Side-chain replacements in a minibinder against PqqD

The surface that this binder covers on its target, the pyrroloquinoline quinone biosynthesis peptide chaperone PqqD from Alphaproteobacteria, consists of a pair of strands, the loop joining them, and neighbouring loops and helices. The 88-residue minibinder lays a short strand along one target strand and sets its helices around the joining loop. Everything said here about structure and binding comes from computed predictions rather than measurements.

Target sequence: MRPEIAAGSVPRLPRHVKLRHDKARDRWLILVPERVLVPDDTAVAVLSRVDGTRSVQEIAEDLAQTYQAPVDVILKDSVALLQDLADKGFLAVTEANHA

Starting binder sequence: SIEGELPTDDEIIEYYGDQLSSVSKKLRKKALKKTLKIHSDYREYLRIGKKTPAGLRAKRKFEKMIKIARKESGKGNPLKFVKKLLKL

Predicted starting complex, target first:
């Protein structure tokens, strides 16, 4: 499923996608069947908050408070990141009630 | 944006080994060997950079394995994954 990601979307990681910390290299990895993705620190911050219960807006608000950065910038960047993963089949959405 | 890399043999074994933990040791070893071979042939296809008949077969097997892995990982059915994989 390759949904359109918006602020109200509730993202989750599909079963075929694994977020893992590689202790030997002290870096985070996203394991998928065909490749390994190496997210930067910003992507890790967003993805570690992807839990199938919070909307992208809620994730952005948490990040804005934590890093004391503009929520609208974080939201835009988070939507872009999550949309890219969704387009590749590496992100799913829990359907929101109001939609 | 996140860029992807081709996995190392250890990363392939980690990803697929977890999915195959409930299959017999003999079948798991066979499946992992096949998975590593399919990845290796795909890497060689990319390295050569041209469309030979052998390279296109390697690409097709890789794509089929990925489809099987995405489908069977979602269902948690490791024996069916192995059976389909070994037919490639």

Each trial alters the baseline, the best design so far, and is compared with it. Replacements are carried forward only where stated.

1. Problem: What does Y15E do in the binder's first helix? Solution: It is expected to reduce affinity greatly. The tyrosine rests against target H16, K18, L31, V32 and P33 and hydrogen-bonds to the H16 backbone. The glutamate variant cannot be placed reliably, probably because a smaller, charged side chain is a poor substitute for a ring on this partly nonpolar patch.

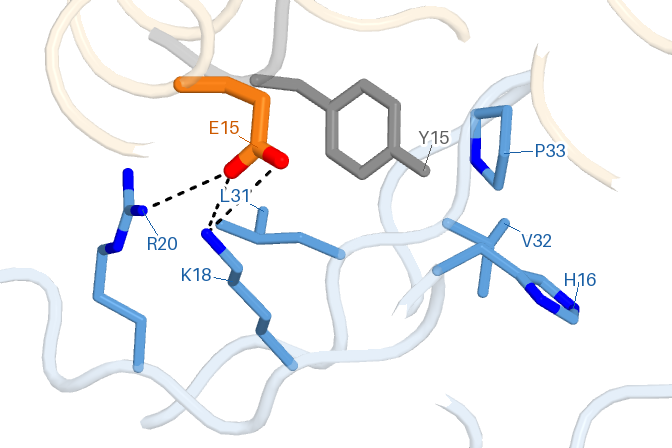
Y15E near target H16, K18, L31, V32 and P33, with the old side chain gray, the new one orange and target residues blue. Each close-up shows one of several predicted models, with close polar atoms joined by dashes; the text follows the consensus of the predictions, so the two can differ.

2. Problem: How does the neutral replacement Y15Q fare at the same site? Solution: Predicted affinity falls. The model gives no dependable arrangement to compare with the tyrosine's contacts. Glutamine avoids glutamate's charge, which may make the penalty milder, but it also lacks the broad aromatic face.

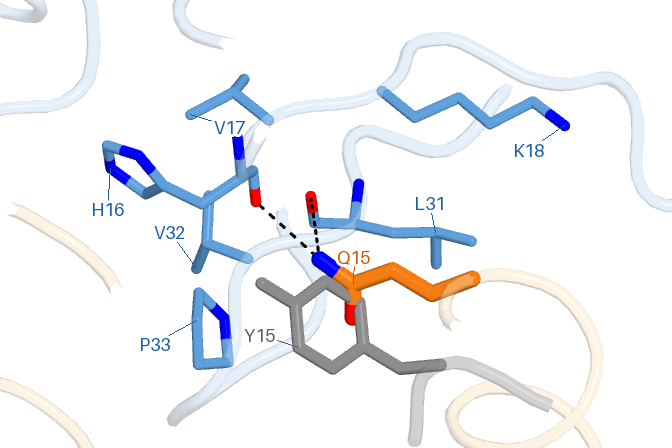
Y15Q beside target H16, K18, L31, V32 and P33.

3. Problem: What follows from F62Y in the third helix? Solution: Affinity is expected to stay about the same, and the baseline stands. Phenylalanine leans on target E34, whereas tyrosine hydrogen-bonds to that residue's backbone. Other contacts come and go, including a lost bond from binder Y16 to the target P33 backbone, so the changes may cancel.

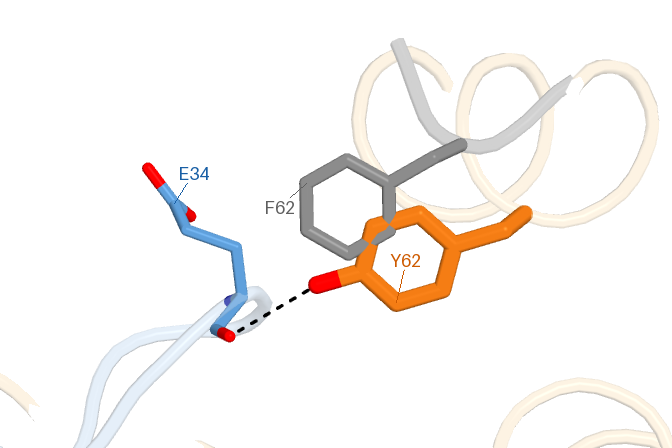
F62Y next to target E34.

4. Problem: How does E5L in the binder's strand affect binding? Solution: It is expected to enhance affinity, and it enters the baseline. The backbone hydrogen bond with target V36 persists, while leucine adds a nonpolar contact with target V38. Binder S1 also gains a backbone bond with target D40, although binder D18 loses its salt bridge to target R20. Snugger pairing of the strands may account for the gain.

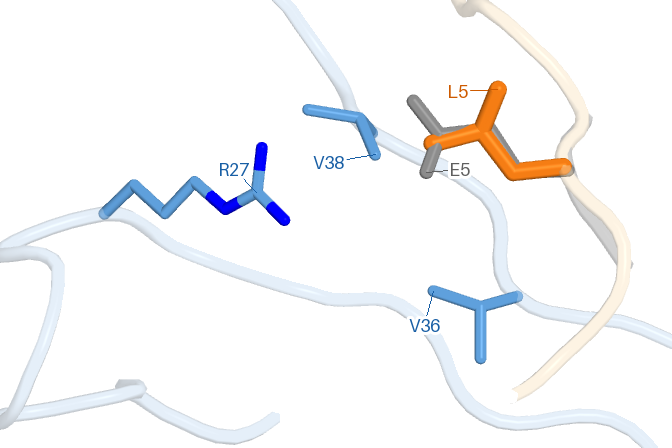
E5L with target R27, V36 and V38.

5. Problem: What happens with I66Y in the third helix? Solution: A large reduction in affinity is expected. Isoleucine fits against target P33 and E34, and with tyrosine the binding mode becomes uncertain. The longer, rigid ring may be too bulky for the space between helix and loop.

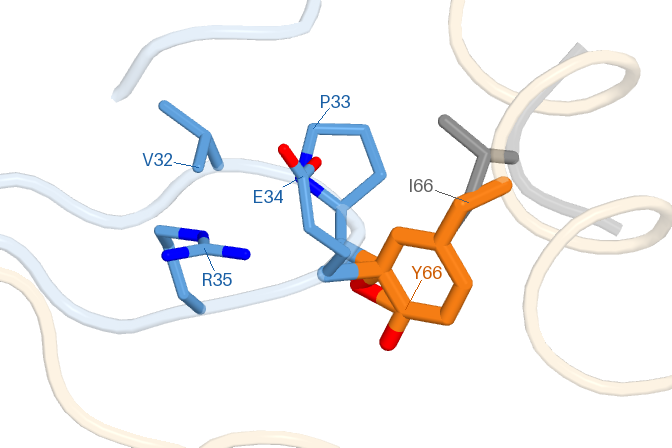
I66Y beside target V32, P33, E34 and R35.

6. Problem: What does the charge reversal R70E do in the same helix? Solution: It is expected to reduce affinity sharply. Arginine forms a salt bridge with target E34, hydrogen-bonds to the target K88 backbone and lies against target H16. No trustworthy complex emerges with glutamate, which would plausibly repel E34.

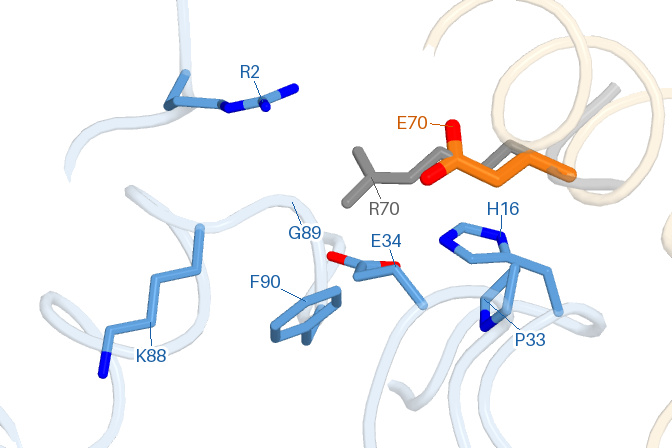
R70E among target H16, E34, K88 and F90.

7. Problem: Does L5V in the strand change matters? Solution: Predicted affinity is essentially unchanged, so leucine stays. Valine keeps the backbone bond with target V36 and touches that residue instead of target V38, while binder S1 loses backbone bonds to target D40. One small nonpolar contact seems to serve about as well as the other.

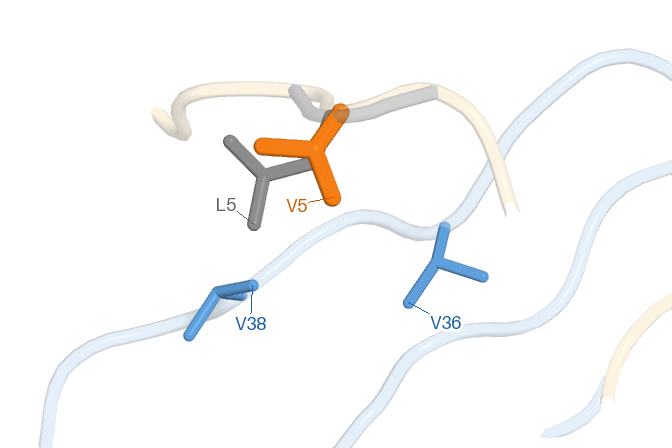
L5V alongside target V36 and V38.

8. Problem: How does the nonpolar replacement R70L fare in the third helix? Solution: Expected affinity drops steeply. Leucine can reproduce neither the salt bridge to target E34 nor the bond to the target K88 backbone, and the variant has no reliable placement. This suggests that losing arginine's interactions is costly even without added repulsion.

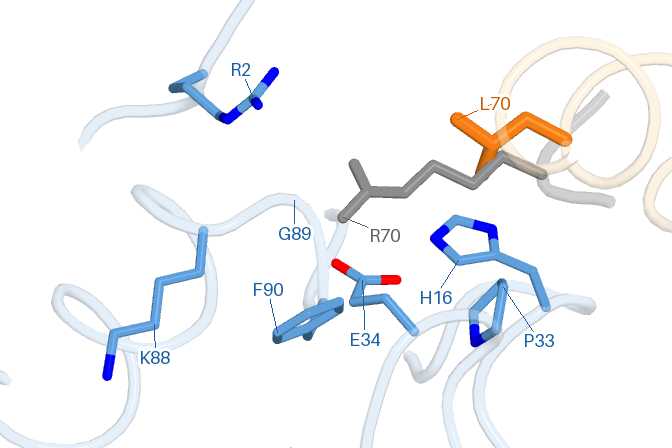
R70L laid onto the earlier design's pose, near target H16, E34, K88 and F90.

9. Problem: What is the effect of Y15M in the first helix? Solution: This replacement is expected to reduce affinity greatly. The model cannot settle how the variant binds. Methionine is nonpolar but has neither the ring that covers target L31, V32 and P33 nor a hydroxyl for the target H16 backbone, so hydrophobicity alone appears insufficient.

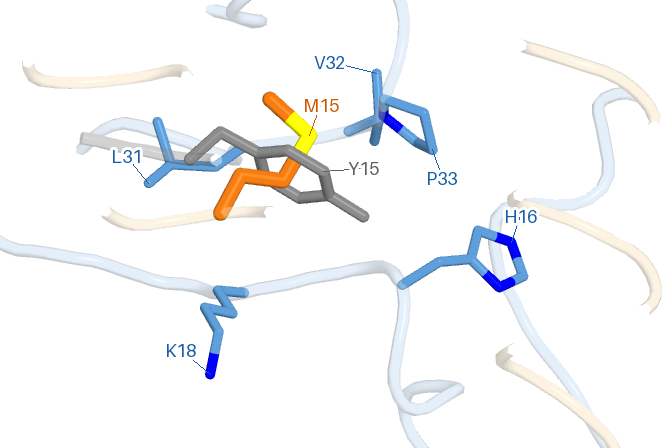
Y15M with target H16, K18, L31, V32 and P33.

10. Problem: What do I66W and G74Y do together in the third helix? Solution: Much weaker binding is predicted. In the baseline, binder I66 sits against target P33 and E34, and binder G74 only grazes target R15. The variant's contacts are uncertain. Crowding by tryptophan would agree with trial 5, but the two effects cannot be separated.

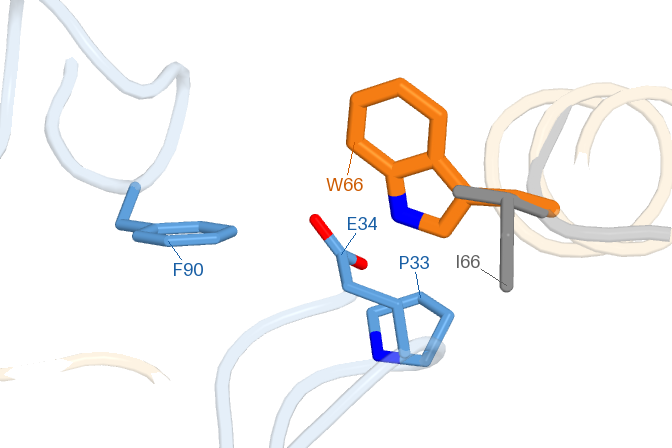
I66W laid onto the earlier design's pose, near target P33, E34 and F90.

11. Problem: How does D18R in the first helix affect binding? Solution: It is expected to reduce affinity. The baseline aspartate forms a salt bridge with target K18, whereas arginine brings a positive charge close to target R20. Trading attraction for repulsion at this basic patch is the likely cause.

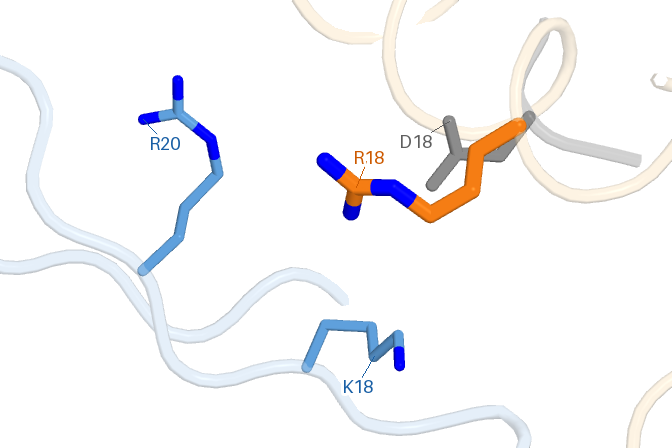
D18R near target K18 and R20.

12. Problem: What comes of pairing S1W at the binder's N-terminus with G74Y in the third helix? Solution: Lower affinity is expected. Tryptophan reaches target L81 and L85 and keeps the backbone pairing with target D40, but gives up serine's other hydrogen bonds to D40. The new tyrosine merely brushes target R12, P14, R15 and H16. Elsewhere, binder Y16 loses its packing against target P33, and binder E11 approaches the like-charged target D22. Neither replacement can be blamed alone.

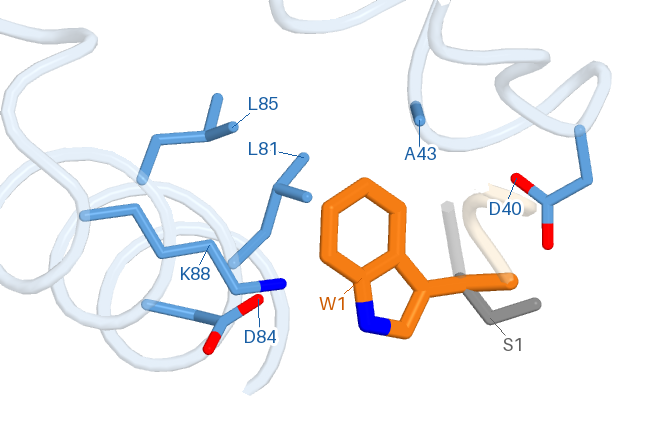
S1W among target D40, A43, L81 and L85.

13. Problem: What does H39R do in the second helix? Solution: Predicted affinity falls a long way. Histidine hydrogen-bonds to the target P33 backbone and rests on target E34. Arginine might seem to complement that glutamate, yet it yields no convincing complex, perhaps because it is too long to fit so near the loop.

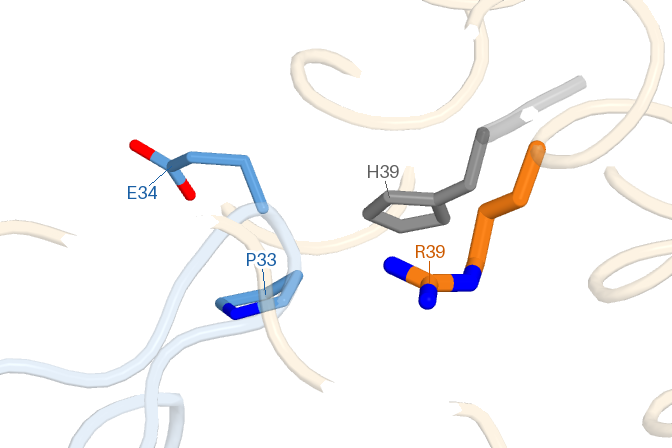
H39R beside target P33 and E34.

14. Problem: How does L5R fare in the strand? Solution: It is expected to enhance affinity greatly, and arginine replaces leucine in the baseline. The backbone bond with target V36 remains, and side-chain packing moves from target V38 to V36. Valine makes the same shift without benefit, so these contacts do not explain the gain.

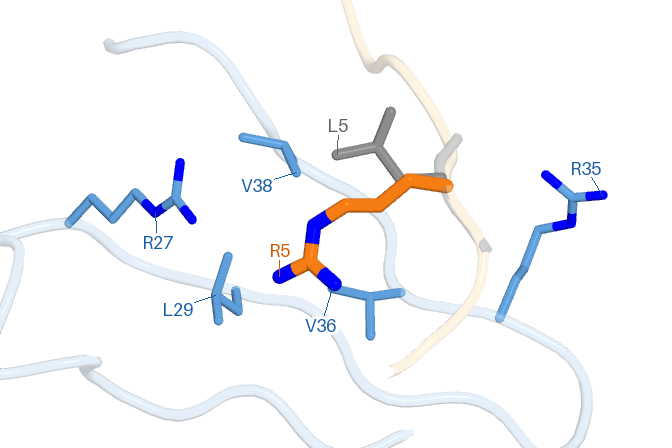
L5R with target R27, L29, R35, V36 and V38.

15. Problem: What follows from Y15T in the first helix? Solution: A reduction in affinity is expected. Threonine still touches target V32 but loses target H16, K18, L31 and P33, along with the bond to the H16 backbone. It is probably too short to span the patch, and new contacts from binder D18 and H39 apparently do not compensate.

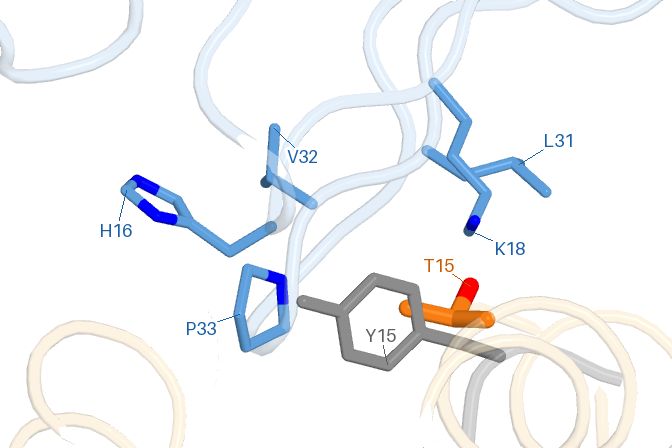
Y15T near target H16, K18, L31, V32 and P33.

16. Problem: What do G4W in the strand and S73F in the third helix do together? Solution: The pair is expected to enhance affinity, and both are kept. Where glycine scarcely meets the target strand, tryptophan lies against target R35 and L37. Phenylalanine contacts target H16, as serine does. Binder Q19 and H39 gain hydrogen bonds to the backbones of target R15 and P33, respectively. The rings may bury more surface, but neither can be credited alone.

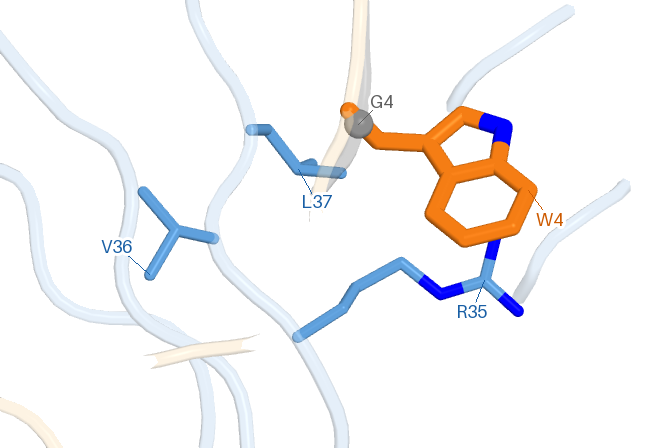
G4W alongside target R35, V36 and L37.

The best design overall carries G4W, E5R and S73F relative to the start and is predicted to bind far more strongly, with a confidently modelled interface.

Final binder sequence: SIEWRLPTDDEIIEYYGDQLSSVSKKLRKKALKKTLKIHSDYREYLRIGKKTPAGLRAKRKFEKMIKIARKEFGKGNPLKFVKKLLKL

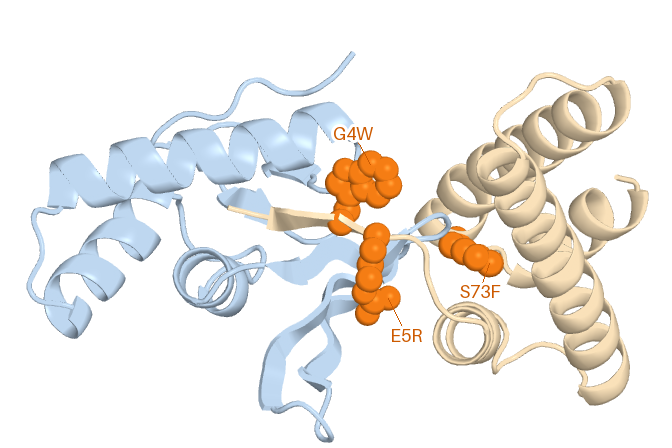
The final complex, with the target pale blue, the binder pale orange and side chains that differ from the start as orange spheres.

Against PqqD, the predictions favor a binder strand whose backbone pairs with target V36 and V38, with binder S1 bonding to target D40 and the nonpolar binder I2 nestled among target L37, P39, A43, L81 and L85. Arginine is the best residue tried at binder position 5, and aromatic residues at positions 4 and 73 are favored as a pair.

Around target P33 and E34, the predictions favor a binder with tyrosine at 15 for packing and hydrogen bonding, histidine at 39, a compact isoleucine at 66 and a salt-bridging arginine at 70, while 62 accepts phenylalanine or tyrosine. Binder position 18 does better acidic than basic beside target K18 and R20. The changes to avoid are removing the ring at 15, placing arginine at 18 or 39, putting a large aromatic at 66 and giving up the positive charge at 70.